The target is Exosporium leader peptide: MGVFLDMRTSENSGSVGAPGLPLSESPEPFGVIGLQTQGVINPIITFNGTVGVTGELGDTFVVEIVRGFVYDPFFIIYRAEGTVGQNGGAEFHSFTAQDLTAPPALENVYTSFISGVSTAVRTGPEMFYGIAATN

The starting minibinder is: SSEIDAILADPDLDLTKGQMEAVLKELFKTAKVAKKQDRKSDTKNRIKNARTLNQLQKQSVRYIKRTGDKKAKKKYADFDVYRRQ

Predicted structure:
Amino acid sequence: MGVFLDMRTSENSGSVGAPGLPLSESPEPFGVIGLQTQGVINPIITFNGTVGVTGELGDTFVVEIVRGFVYDPFFIIYRAEGTVGQNGGAEFHSFTAQDLTAPPALENVYTSFISGVSTAVRTGPEMFYGIAATN
Amino acid sequence: SSEIDAILADPDLDLTKGQMEAVLKELFKTAKVAKKQDRKSDTKNRIKNARTLNQLQKQSVRYIKRTGDKKAKKKYADFDVYRRQ
């Protein structure tokens, strides 16, 4: 276990019903964190988050974490596909991820994105956080 | 601005040259603000800025592909370098 560097949280929505927007195949951000990693070489970075989705059984969605503010496939460090497990019921899906290859920087920024079929709606919650440590 | 707000409200809008010029200015401005926000903030403002950057980036790429505007392409490439720093 390394030494703690920083922890950042991001709450886009803490309640059911928000943002209330359909998914699209174009990734949309739902969280942004800027971990203060202080120039440490090989920082240990971990993430957790939750997305809330309501849709039709079998509707697919994707959660991605990208280094930086702008979606760029070259900087994707985490990608997971989920499916809606019930018709019309609010559900949430939680995820855990890590970035063990981040370059040294004063701040390592990460943005979480969601995309999926438009029959599914983002009904919240939408939460994303990360922790950075060093050896 | 009201012009940028109208552009953001219509993601399928085919930008005019003047609108593309405004978008390029806003891309740099928003990225600069995002980079200099309070690093201790868990950043509802950073989510808003990321949303703006991603929407305007998509509209910019679509404009460049549609029009072949070389000046816009070069300015966008400068933005691409800036955002990665």

Every structure and binding outcome here is a computed prediction, and none has been measured.

## Design 1: N54V

Binder N54, in helix 3, hydrogen-bonds to the backbone of target F69 and Y71 and rests against V70 and F113. Per the model, N54V probably lowers affinity sharply. The variant cannot be placed reliably on the target, likely because valine's side chain cannot form those hydrogen bonds. The start remains the working design.

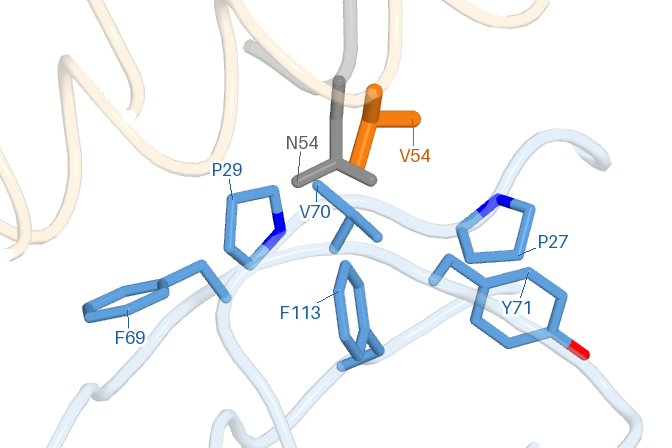
N54V near target F69, V70, Y71 and F113, with the old side chain gray, the new one orange and target residues blue. In every panel, a dashed line is a polar contact in that particular model; the text counts only contacts that most of the models share.

## Design 2: R51V

Binder R51, in helix 3, lies against target P29. In the prediction, R51V renders the binder stickier. Valine keeps the P29 contact, while binder R39 gains a hydrogen bond to target Q36 and binder R84 reaches target F75. Binder D80 also nears the like-charged target D72. The local contacts do not explain the gain, which may be indirect. R51V enters the working design.

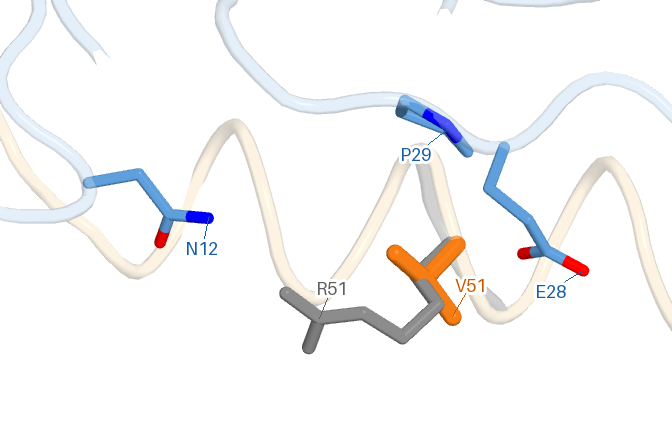
R51V beside target N12, E28 and P29.

## Design 3: I47P

Binder I47 nestles against target N12, G31 and V32. I47P is flagged as probably far looser than the working design. No dependable binding arrangement emerges. Proline likely distorts helix 3 while also removing a well-fitted hydrophobic side chain, and I47 stays.

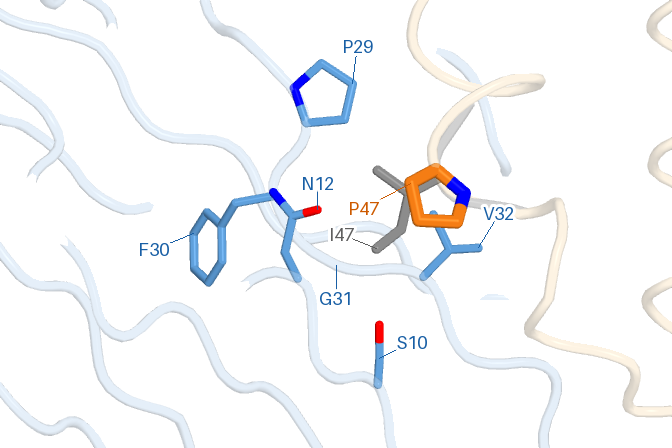
I47P overlaid on the earlier pose, near target N12, G31 and V32.

## Design 4: R39W + K44S + Q57I

Binder R39, in helix 2, hydrogen-bonds with target R8 and Q36. In helix 3, binder K44 grazes target E11, and binder Q57 contacts target V70. Computed binding for the three edits is much weaker. The model finds no trustworthy placement, and no single edit can be blamed. All three are dropped.

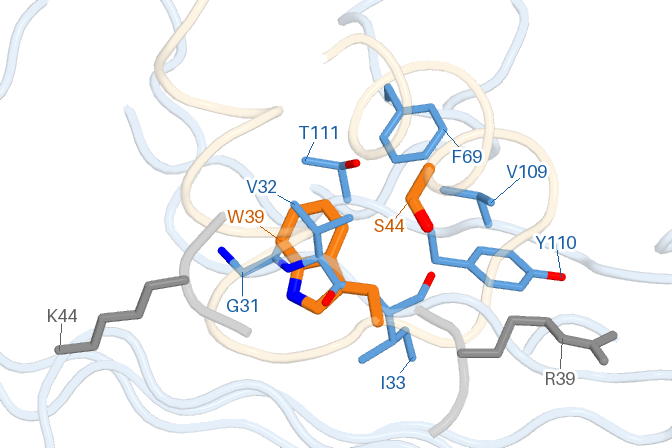
R39W + K44S overlaid on the earlier pose, near target V32, I33 and F69.

## Design 5: R84G

Binder R84, in helix 4, forms a salt bridge with target D72 and leans on F75. In the calculation, R84G appears to compromise binding. Glycine makes no lasting contact, and binder R39 loses target Q36. Giving up both charge pairing and packing is the likely cost, and R84 is retained.

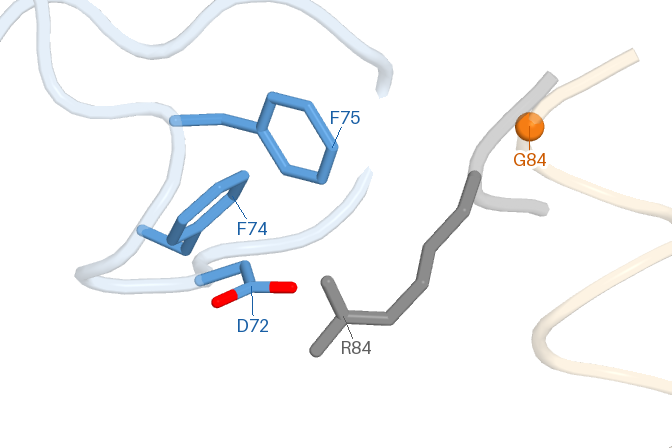
R84G beside target D72, F74 and F75.

## Design 6: K35R + K40R + R83N

Binder K35 and K40, in helix 2, skim target F69 and R8, respectively. Binder R83, in helix 4, contacts target V70 and pairs with D72. The predicted takeaway is that binding holds steady.

Binder R35 now meets target F69 and E107, while binder R40 only brushes target T9. Binder N83 trades the salt bridge for hydrogen bonds to the backbone of target F69 and V70. Gains and losses may cancel, and the edits are not kept.

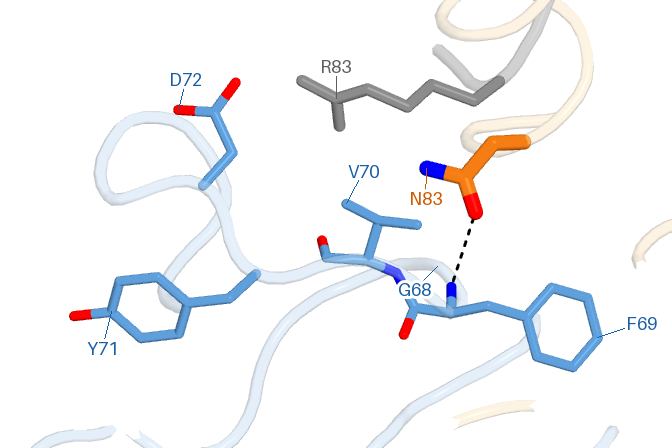
R83N beside target F69, V70 and D72.

## Design 7: Q57S

Binder Q57 sits against target V70. Per the model, Q57S probably does not alter affinity. The shorter serine hardly reaches V70, suggesting that glutamine's contact contributes little. The working design is unchanged.

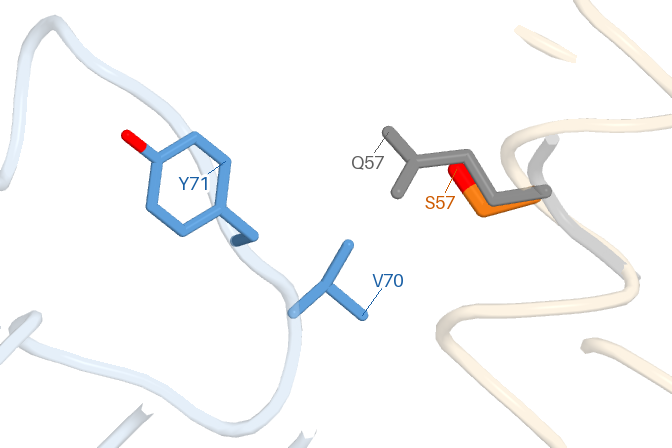
Q57S beside target V70 and Y71.

## Design 8: N54F + Q57R + R84H

These binder positions all face one target loop: N54 bonds to the backbone of its F69 and Y71, Q57 touches its V70, and R84 engages its D72 and F75. As modelled, the edits leave the binder far less sticky. No convincing complex forms. Earlier single edits make the loss of N54 and R84 plausible causes, but the effects cannot be separated here. The set is discarded.

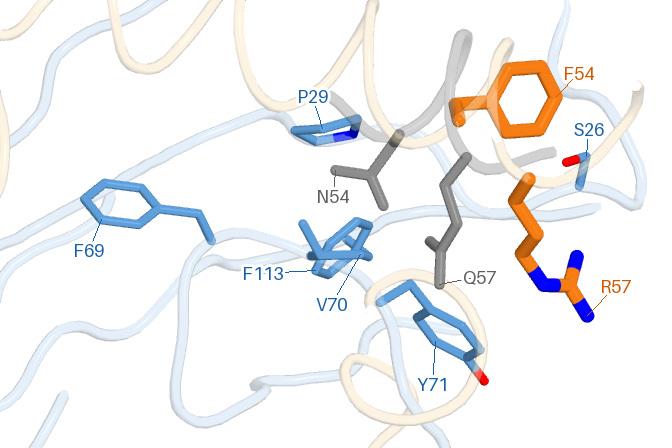
N54F + Q57R overlaid on the earlier pose, near target F69, V70, Y71 and F113.

## Design 9: K58L

Binder K58, in helix 3, hydrogen-bonds to target S26. The prediction flags K58L as probably looser than the working design. Leucine makes only glancing contact with S26 and has no polar group to offer it, which may explain the decline. K58 stays.

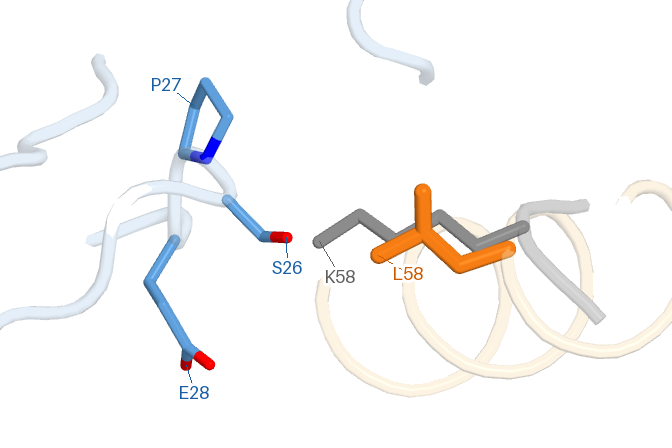
K58L beside target S26, P27 and E28.

## Design 10: R46A

Binder R46, in helix 3, touches target V32 and forms a salt bridge with E107. Computed binding for R46A is essentially unaltered. Alanine still contacts V32, while binder I47 exchanges target V32 for F30. The salt bridge seems dispensable here, but the working design keeps R46.

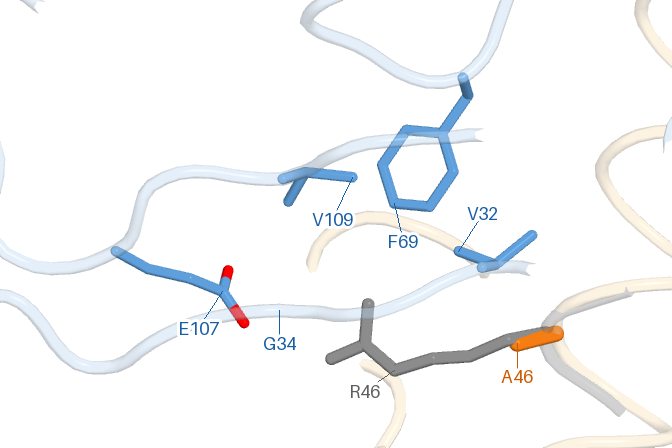
R46A near target V32, F69 and E107.

## Design 11: K44H

Binder K44 makes only faint contact with target E11. In the model, K44H appears to weaken binding. Histidine finds no consistent partner, and the contacts do not clearly explain the loss. Lysine's positive charge may help at a distance from the acidic E11. The edit is dropped.

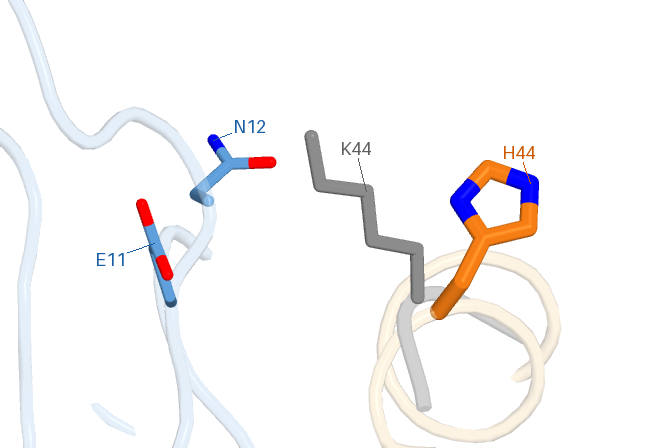
K44H near target E11 and N12.

## Design 12: V51R + Q57S + R83Q

Binder V51 touches target P29, binder Q57 touches target V70, and binder R83 contacts target V70 and pairs with D72. The takeaway for this combination is that predicted binding improves.

The binder shifts on the target. Its restored R51 forms a salt bridge with target E28, its S57 rests on target V70, and its Q83 hydrogen-bonds to the backbone of target F69 and V70. Target E107 now pairs with binder K35 instead of R46. An amide is well suited to exposed loop backbone, so Q83 may help, although no variant isolates it. All three edits enter the working design.

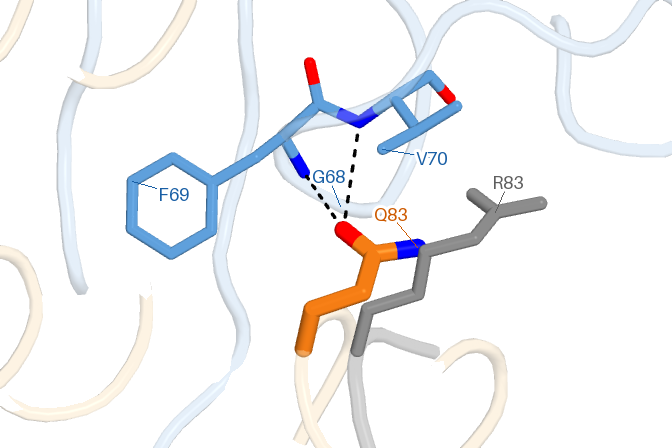
R83Q beside target G68, F69 and V70, with the old binder overlaid on the new pose.

## Design 13: R39K + R46F + R84K

Binder R39 now brushes target R8 and T9, and binder R46 touches target V32. Binder R84 hydrogen-bonds to the backbone of target R67, V70 and V109, lies against R67, G68 and F75, and pairs with D72. Per the model, the three edits probably lower affinity.

Binder K39 stays peripheral, and binder F46 spreads over target V32, I33 and F69. Binder K84 keeps only target F75. Its lost network is a plausible cause, though the other edits may contribute. None is kept.

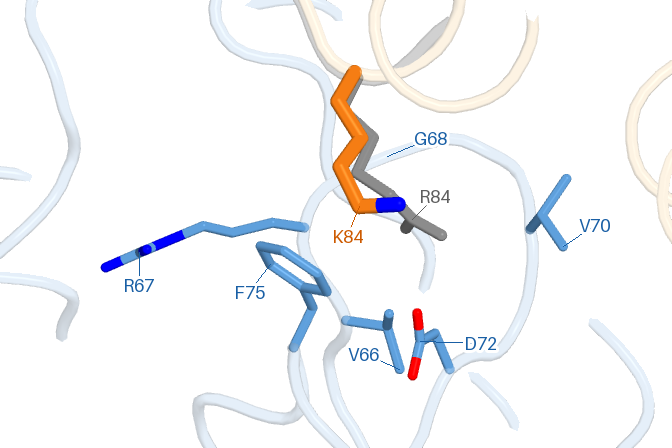
R84K beside target R67, V70, D72 and F75.

## Design 14: S41G

Binder S41 lies in a loop and has no persistent target contact. In the prediction, S41G renders the binder no more or less sticky. Glycine also makes no lasting contact, consistent with a position outside the interface. S41 stays.

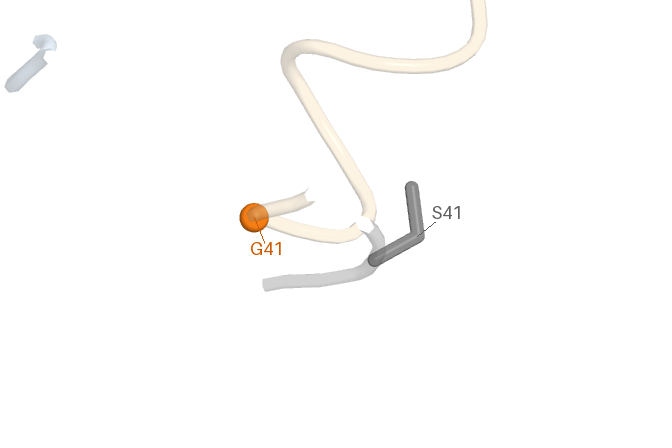
S41G, with no target residue close enough to draw.

## Design 15: R84L

Binder R84 ties together target D72, F75 and the backbone around R67 and V70. The model flags R84L as probably looser than the working design. Leucine still lies against target R67 and F75, but the hydrogen bonds and salt bridge disappear. Hydrophobic contact alone apparently cannot replace arginine's polar network, so R84 remains.

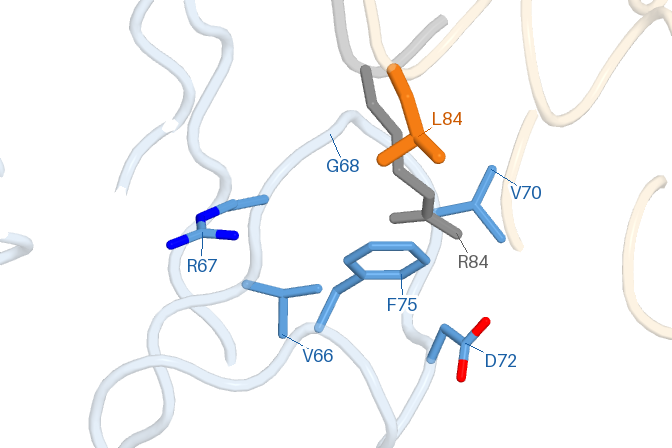
R84L beside target R67, V70, D72 and F75.

## Design 16: R46A

In the current working design, binder R46 touches target V32 but has no salt bridge. Computed binding for R46A is tighter.

Alanine scarcely reaches V32, yet its neighbors gain contacts. Binder K35 settles against target E107, while binder R39 forms a salt bridge with E107 and a backbone hydrogen bond to target R8. Removing an unpaired arginine may let these other positive side chains approach. The same edit is neutral in Design 10, where it costs a salt bridge, so an edit's value can depend on its surroundings. R46A joins the working design.

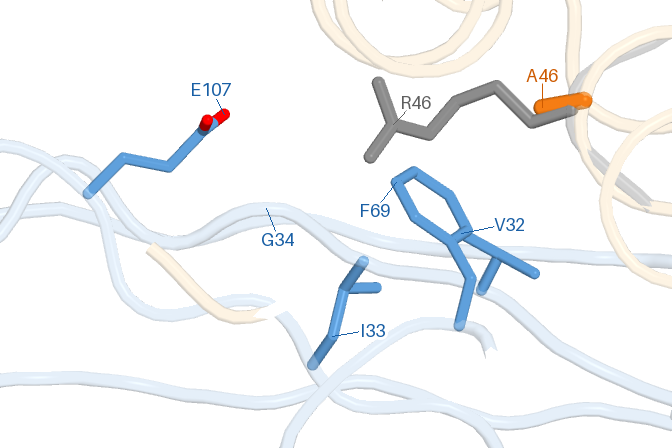
R46A near target V32, I33, G34 and E107.

## Design 17: L53F

Binder L53, in helix 3, rests against target F69. In the calculation, L53F appears to compromise binding severely. Phenylalanine touches both target F69 and V70, but binder D38, R39 and I47 lose contacts with target I33, R8 and V32, respectively. The larger ring may pry other parts of the interface apart. L53 is retained.

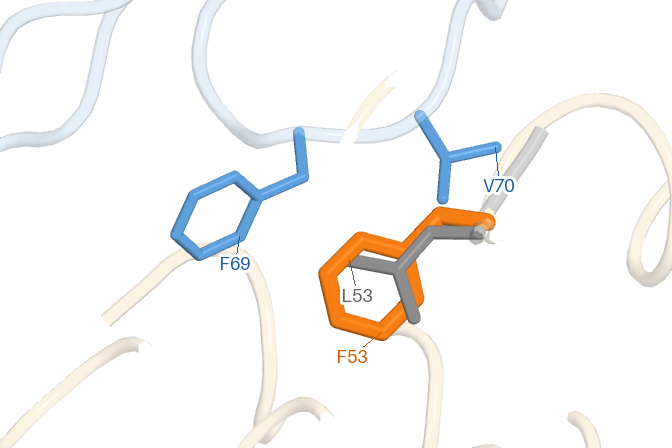
L53F beside target F69 and V70.

## Design 18: A34M + I47N + R84F

Binder A34, in helix 2, touches target F69. Binder I47 covers target N12 and P29 through V32, and binder R84 holds its network around target D72. The predicted takeaway is that binding deteriorates greatly.

The binder moves, and its M34 contacts target V32 and F69. Binder N47 touches target G31 and bonds to the V32 backbone but loses most of isoleucine's packing, while binder F84 keeps only target F75. Weakening both sites probably contributes, though each edit's share is unknown. The set is dropped.

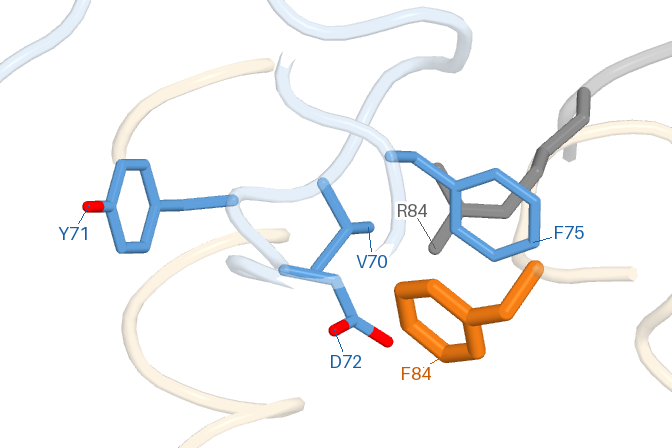
R84F near target V70, D72 and F75, with the old binder overlaid on the new pose.

## The final design

The best design overall is Design 16, which is predicted to bind far better than the start. It carries R46A + Q57S + R83Q, with position 51 back at its original arginine.

Its sequence is: SSEIDAILADPDLDLTKGQMEAVLKELFKTAKVAKKQDRKSDTKNAIKNARTLNQLSKQSVRYIKRTGDKKAKKKYADFDVYQRQ

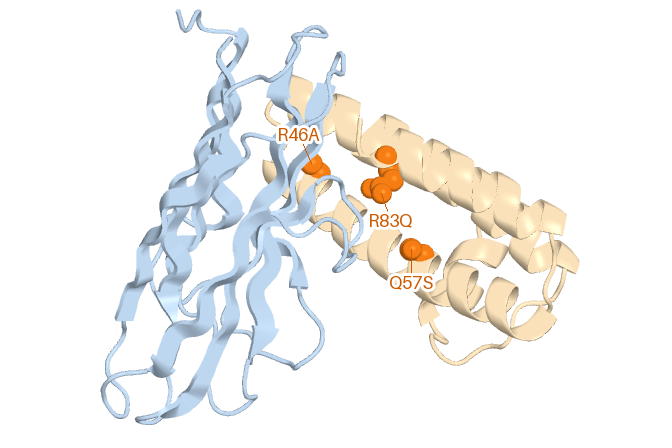
The final complex, with the target pale blue, the binder pale orange and side chains that differ from the start as orange spheres.

## What this target wants from a binder

The predictions favor a binder that grips both the target strand from E28 to V32 and the target loop around F69 to D72. On the strand, they favor a helix-compatible hydrophobic side chain at binder position 47, as isoleucine provides. At the loop, they favor asparagine at binder position 54 for backbone hydrogen bonds, and arginine at 84 for its combination of backbone bonds, charge pairing and packing.

Binder Q83, S57 and R51 are favored as a group, supplying another amide for the loop, a small residue against target V70 and a positive partner for target E28. In that setting, alanine is preferred at binder position 46, with binder K35 and R39 pairing with target E107.

The predictions argue against proline at binder position 47, phenylalanine in place of L53, and any of the tested replacements for N54 or R84. They also favor keeping binder K44 and K58, even though their contacts look minor.